# Designing a minibinder for a nuclear transport factor 2 family protein

The target is a bacterial protein of the nuclear transport factor 2 family.

Target sequence: MQEDELLEHLRSLEMELHRFETRADPKRLAQLLPPDFVEFSRSGRRYSLCDVLAEFSAPGAVLERIHSERFELAEVGDGVALLTYLSAHEDAAGAHYRWSLRSSMWLKVGSGWQMRFHQGTPEDGGEIA

Starting binder: SFYYSSSGSSSADSSLREAFAKYYNKAIKRFQERHGNVDEPFKNPKQRLEFLEILMEVQEELN

Predicted complex (target, then binder):
Amino acid sequence: MQEDELLEHLRSLEMELHRFETRADPKRLAQLLPPDFVEFSRSGRRYSLCDVLAEFSAPGAVLERIHSERFELAEVGDGVALLTYLSAHEDAAGAHYRWSLRSSMWLKVGSGWQMRFHQGTPEDGGEIA
Amino acid sequence: SFYYSSSGSSSADSSLREAFAKYYNKAIKRFQERHGNVDEPFKNPKQRLEFLEILMEVQEELN
Repeated sequence: MQEDELLEHLRSLEMELHRFETRADPKRLAQLLPPDFVEFSRSGRRYSLCDVLAEFSAPGAVLERIHSERFELAEVGDGVALLTYLSAHEDAAGAHYRWSLRSSMWLKVGSGWQMRFHQGTPEDGGEIA
Repeated sequence: SFYYSSSGSSSADSSLREAFAKYYNKAIKRFQERHGNVDEPFKNPKQRLEFLEILMEVQEELN
């Protein structure tokens, strides 16, 4: 039954990255994201780790609340896990928008896990941006 | 990216962004002082790792 435990663990780490405090914490980011991290955004752009950090440092950048659900796990190799889920951004009124299909590739590194790759795709032809 | 938006607003996230930007800007300066200004300082994983280490140093110093 170890796959259910891994799913819960990786879901927890994924959701931690959705928290404002984590995204603003260099030490925790470095524990969860390797230097060769890559993101393909839902808008169709490639981001390195440093591209993400630069974006957050820029004037006008904001953090929005992230909703996530329907996590599924596939172990695709020894210490290699694919986590998929559905996300939305959440506005001040609690309304969900920018629904996206998400996938993350998690790699076991030492006693922990790091997200090597993340991507999002607009759900069912939803708006890009 | 997934982790930011140009269109939202929140007083709490503005304070977090400002603190992060302070760490980031100081880390950039320190990286450049150590490497003598490079054209693309984050072009490979080794430079990215070093930058992350510097960023963590700055965070420790300012907290």

Every structure and outcome here comes from prediction, not measurement.

## The binder's helices and N-terminal loop

Trial 1 changes Leu49 to Val in the binder's second helix, where leucine rests against target Pro35. The design ranks about the same, so Leu49 stays. Valine still reaches Pro35, suggesting that a smaller hydrophobic group suffices.

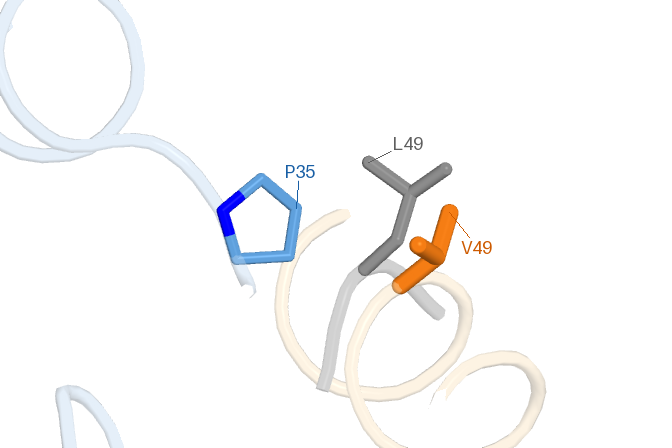
Leu49 to Val beside Pro35, with the old side chain gray, the new one orange and the target blue. Each close-up shows one of several predicted models, with close polar atoms joined by dashes; the text counts only contacts that most of the models share.

Trial 2 changes Arg17 to Asn in the first helix. Arginine lies along target Phe56, Ala58 and Ala61 and hydrogen-bonds to the Ala58 backbone. The design ranks far lower, with no reliable placement on the target. Asparagine is probably too short to do the same work.

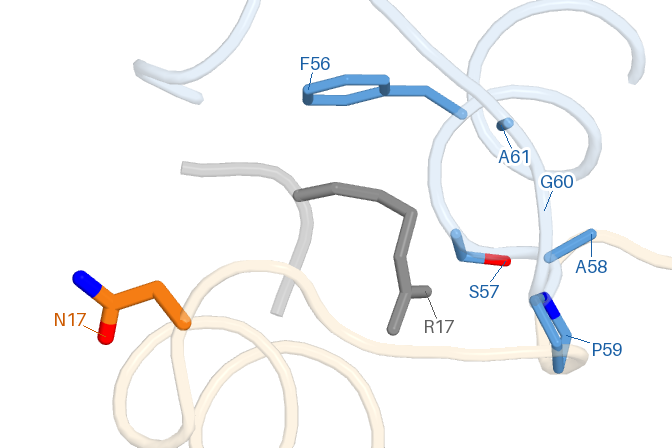
Arg17 to Asn, overlaid on the earlier pose near target Phe56, Ala58 and Ala61.

Trial 3 changes Ser7 to Asp in the N-terminal loop, where serine hydrogen-bonds to target Arg98. The calculation strongly disfavors it and finds no convincing pose. Aspartate might seem a natural partner for arginine, and the contacts do not explain the result.

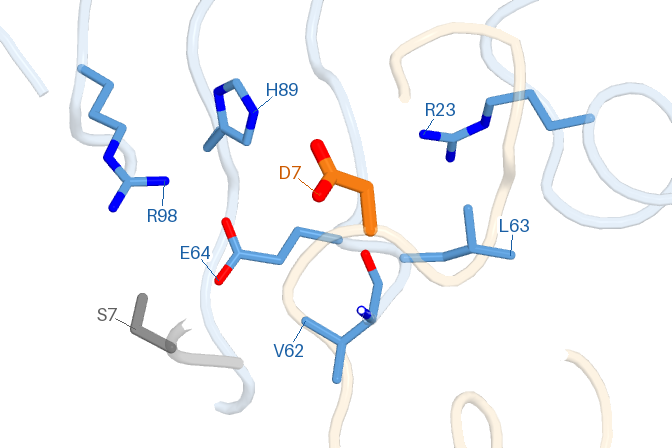
Ser7 to Asp, overlaid on the earlier pose near target Glu64 and Arg98.

In trial 4, the substitution is Tyr24 to Ile. This first-helix ring covers target Leu53, Ala54 and Ser57. Predicted binding is much weaker, and the binder's position becomes uncertain. A compact, branched side chain probably cannot span that patch of target helix.

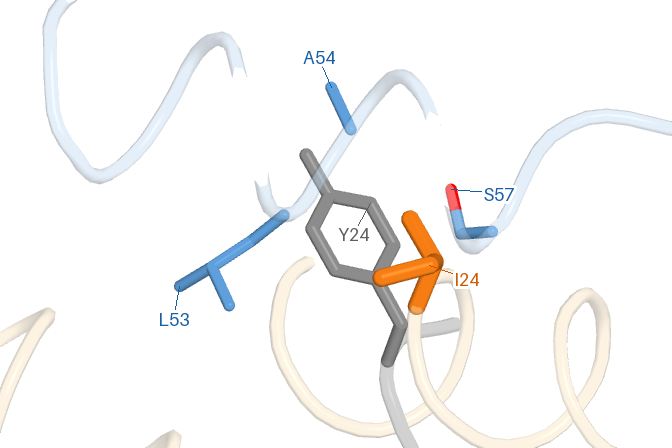
Tyr24 to Ile, overlaid on the earlier pose beside target Leu53, Ala54 and Ser57.

Trial 5 tests Arg17 to Asp, again replacing the side chain that meets target Phe56, Ala58 and Ala61. It ranks far lower and yields no dependable pose. Neutral asparagine fared similarly, so the likely common problem is losing arginine's reach and its hydrogen-bonding tip.

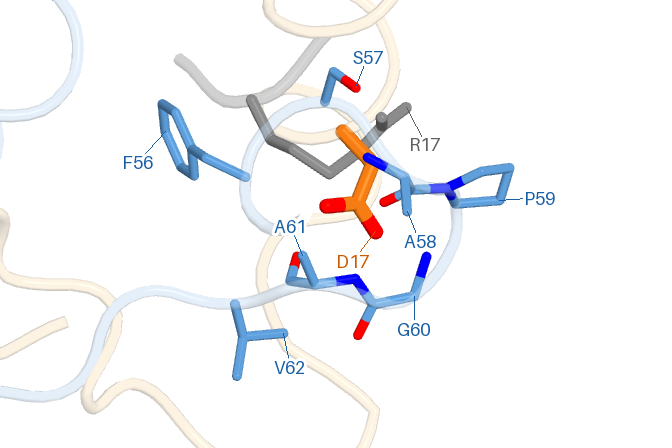
Arg17 to Asp, overlaid on the earlier pose along target Phe56 to Val62.

## The first helix and its flanking loops

Trial 6 combines Ser5 to Gln, Ala21 to Arg, Asn25 to Arg and Phe42 to Pro. Ser5 meets target Val62, Glu64 and Arg98, Ala21 touches Ser57, and Phe42 touches Cys50. Asn25 has no lasting partner. The modelled interaction gets stronger, and this becomes the best design so far.

Gln5 now lies against target Ile66, while Arg21 hydrogen-bonds to the backbone of Ser57 and Ala58. Arg25 remains unengaged. Pro42 keeps the Cys50 contact, and neighboring binder Pro41 gains target Cys50, Asp51 and Ala54. Arginine suits exposed backbone carbonyls and proline may stiffen the loop, but no substitution can be credited alone.

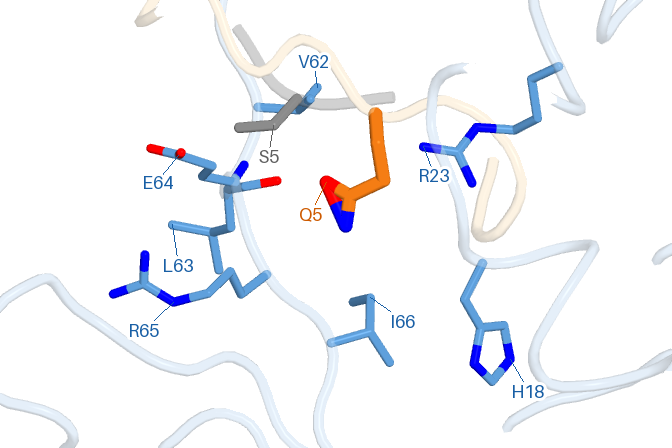
Ser5 to Gln near target Val62, Glu64 and Ile66, with the old binder overlaid on the new pose.

Trial 7 changes the binder's Phe20 to Thr. This first-helix ring sits among target Ala24, Pro26, Leu53, Phe56 and Ser57. The substitution is predicted to be very harmful, leaving no trustworthy pose. Small, polar threonine probably leaves this largely hydrophobic site unfilled.

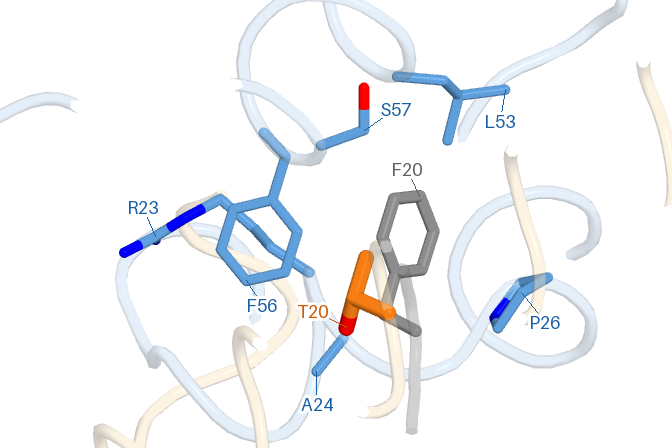
Phe20 to Thr, overlaid on the earlier pose among target Ala24, Pro26, Leu53 and Phe56.

Trial 8 makes Gln5 to Arg, Phe20 to Tyr, Arg21 to Asp and Met56 to Trp. Gln5 touches target Ile66, Phe20 fills the hydrophobic site, Arg21 bonds to the Ser57 and Ala58 backbone, and Met56 meets Pro26, Lys27 and Ala30. The design ranks far lower and cannot be placed reliably. A buried hydroxyl, lost hydrogen bonds or added bulk could each contribute.

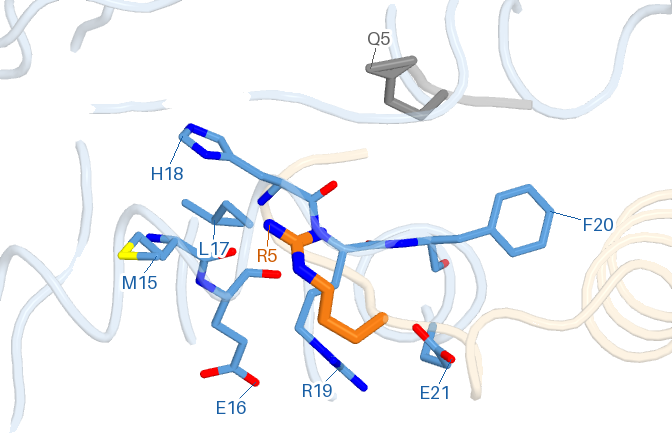
Gln5 to Arg, overlaid on the earlier pose near target His18, Arg19 and Phe20.

Trial 9 brings together Phe2 to Glu, Asp13 to Glu, Leu16 to Met and Arg21 to Asp. Phe2 lies against target His18, Ile66, Ser87, Arg102 and His118. Asp13 and Leu16 touch target Phe20, Leu16 also meets Glu21, and Arg21 holds its backbone bonds. Predicted binding is far weaker, again without a credible pose. Asp21, shared with trial 8, cannot donate side-chain hydrogen bonds as arginine does, though its effect is not isolated.

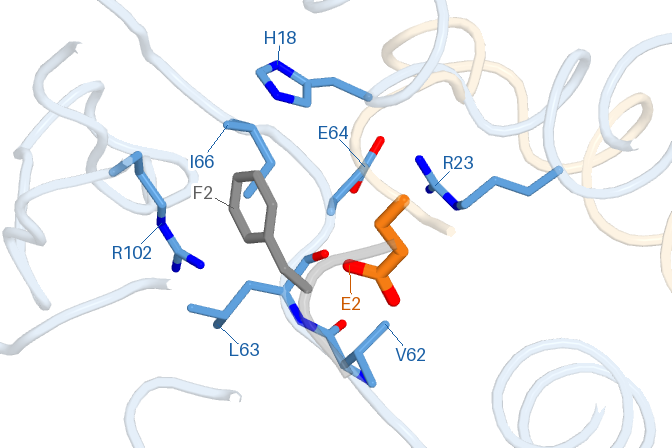
Phe2 to Glu, overlaid on the earlier pose near target His18, Ile66 and Arg102.

## Contacts around target Pro26 and Phe20

Trial 10 changes Met56 to Leu in the second helix, facing target Pro26, Lys27 and Ala30. The calculation favors it, making this the best design so far. Leucine keeps the same partners and may fit them with less flexibility to lose. Distant contacts appear too: binder Tyr3 meets target Ile66, Ser6 pairs backbones with Leu63, and Arg17 bonds to the Gly60 backbone. The benefit may therefore not be purely local.

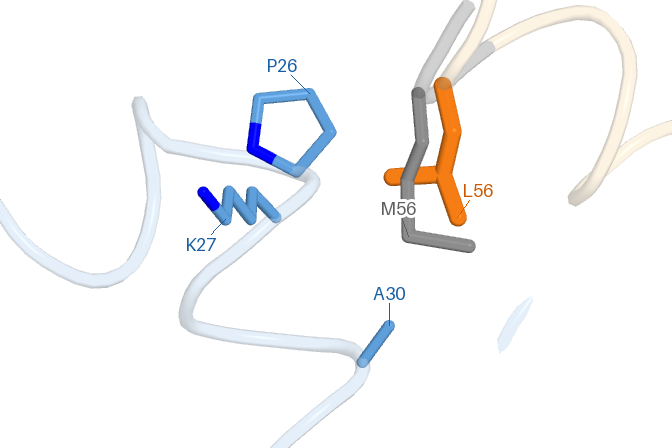
Met56 to Leu against target Pro26, Lys27 and Ala30.

Trial 11 changes Tyr4 to Leu. At this stage the N-terminal tyrosine nestles among target Phe20, Arg23, Phe56 and Val62. The modelled interaction gets weaker. Leucine touches Glu55 instead, and binder Gln5 loses its backbone bonds to target His18 and Phe20. The ring probably helps hold the loop in place.

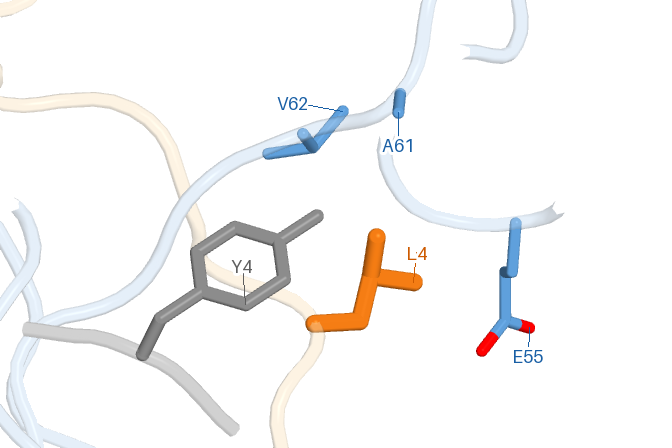
Tyr4 to Leu near target Glu55, Ala61 and Val62, with the old binder overlaid on the new pose.

Trial 12 tries Asp13 to Arg, at a first-helix position touching target Phe20. The design ranks much lower. The pose shifts, Arg13 meets target Ser57, and binder Tyr4 leaves target Phe20 and Val62. A long, positive side chain seems hard to accommodate in the earlier arrangement.

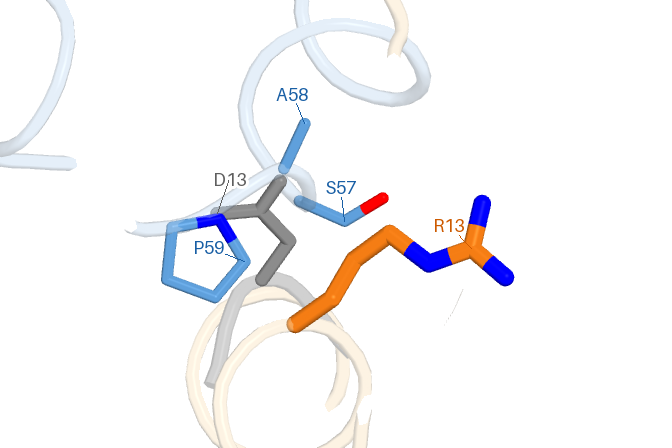
Asp13 to Arg near target Ser57, Ala58 and Pro59, with the old binder overlaid on the new pose.

## The interface margins and loops

Trial 13 changes Ser10 to Gly, early in the first helix and without consistent target contact. This is predicted to be harmful. Glycine gains no partner, and binder Tyr3 and Tyr4 lose contacts. Added flexibility may unsettle the preceding loop.

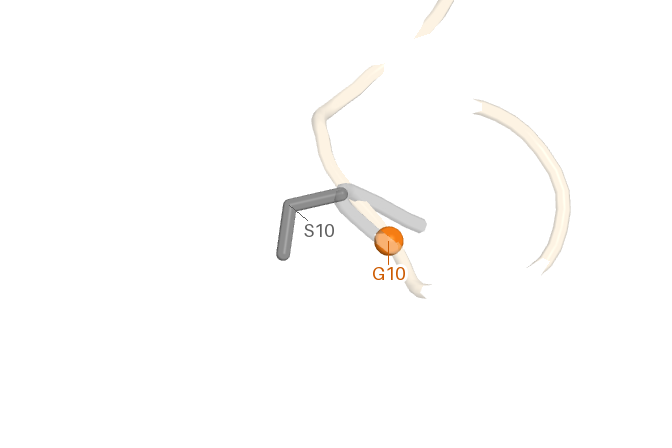
Ser10 to Gly, with no target residue close enough to draw.

Trial 14 changes Asn44 to Ser just before the second helix, another position with no persistent target partner. Predicted binding is much weaker. Serine also stays clear of the target, while binder Tyr4 and Gln5 lose contacts. Nothing in the local contacts explains so large an effect.

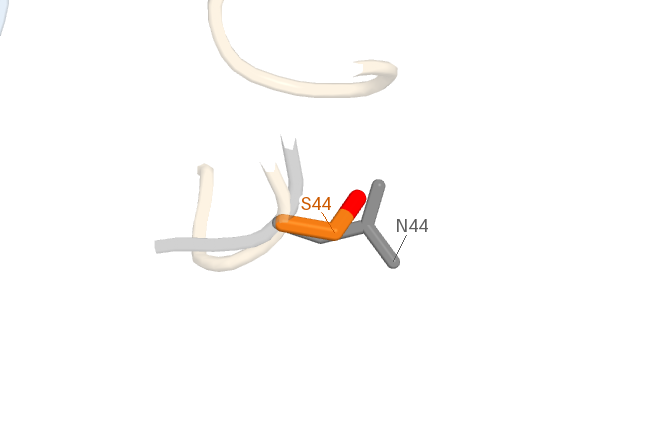
Asn44 to Ser, with no target residue in drawing range.

Trial 15 combines Phe2 to Asp, Gln5 to Glu, Asp39 to Pro and Leu49 to Val. Phe2 touches target His18, Glu39 and His118. Gln5 pairs backbones with target His18 and Phe20 and touches Arg65 and Ile66. Asp39 has no regular partner, and Leu49 meets Pro35. The combination ranks lower.

Asp2 forms a salt bridge with target Arg102 but sits near the like-charged Glu39, and Glu5 pairs with Arg98. Pro39 stays unengaged and Val49 keeps Pro35. The new salt bridges may not repay the lost packing and backbone bonds, although the individual effects cannot be separated.

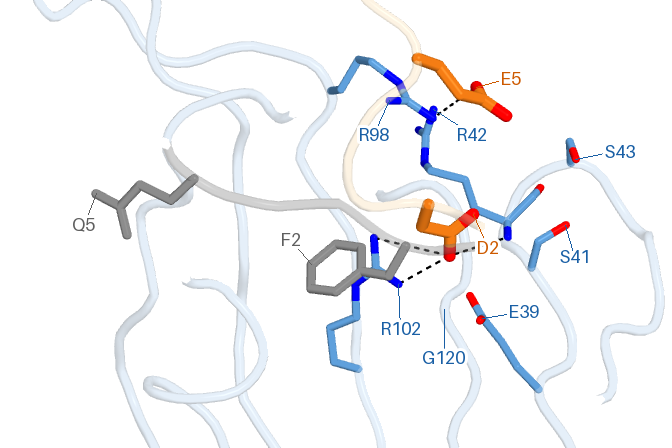
Phe2 to Asp and Gln5 to Glu near target Glu39, Arg98 and Arg102.

Trial 16 changes Glu18 to Arg at a first-helix position that does not steadily engage the target. The charge reversal is predicted to be harmless but brings no gain, so Glu18 stays. Arginine also finds no partner, which probably explains the tolerance.

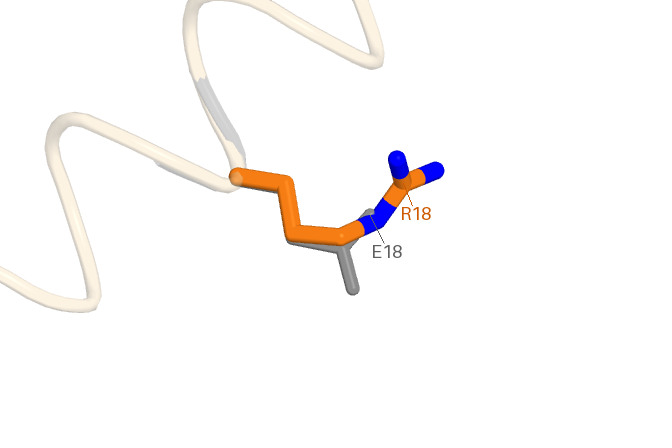
Glu18 to Arg, with no target residue near enough to show.

## The end of the second helix

Trial 17 changes Gln59 to His. Glutamine touches target Pro26 and hydrogen-bonds to Asp25 and the Lys27 backbone. The modelled interaction gets much weaker. Histidine keeps Pro26 but loses the hydrogen bonds, probably because its rigid ring cannot match the amide's geometry.

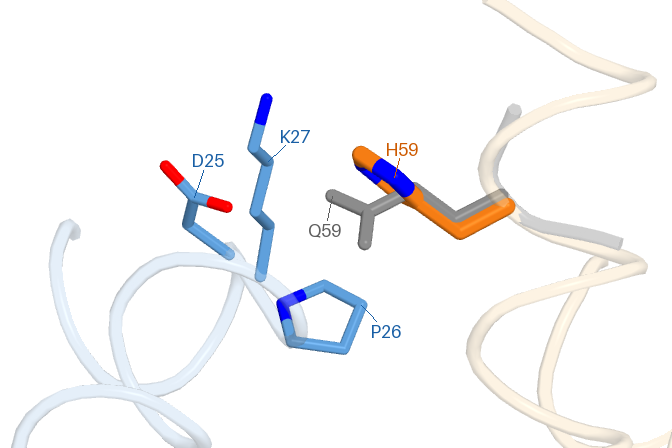
Gln59 to His beside target Asp25, Pro26 and Lys27.

## What this target wants from a binder

The best design overall comes from trial 10. It carries Ser5 to Gln, Ala21 to Arg, Asn25 to Arg, Phe42 to Pro and Met56 to Leu, and ranks far above the start, with a confidently predicted interface.

Final binder: SFYYQSSGSSSADSSLREAFRKYYRKAIKRFQERHGNVDEPPKNPKQRLEFLEILLEVQEELN

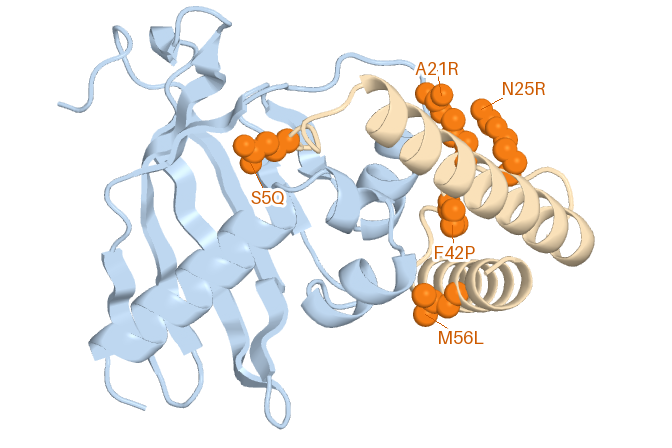
The final complex, with the target pale blue, the binder pale orange and the substituted side chains as orange spheres.

The predictions favor aromatic rings at binder positions 20 and 24, covering the target surface around Pro26, Leu53 and Ser57, and at position 4, against target Phe20 and Val62. They favor long hydrogen-bond donors toward the target backbone from Phe56 to Gly60: Arg17 clearly, and Arg21 on evidence from combined substitutions only. Around target Asp25 to Ala30, they prefer leucine at binder position 56 and glutamine's amide at 59. Binder positions 18 and 49 tolerate the alternatives tried.

The calculations argue against shrinking the aromatic anchors or Arg17, placing arginine at position 13, or adding acidic residues to the N-terminal loop, even beside target arginines. They also favor keeping binder Ser10 and Asn44, since residues without direct contacts can still affect how the modelled binder sits.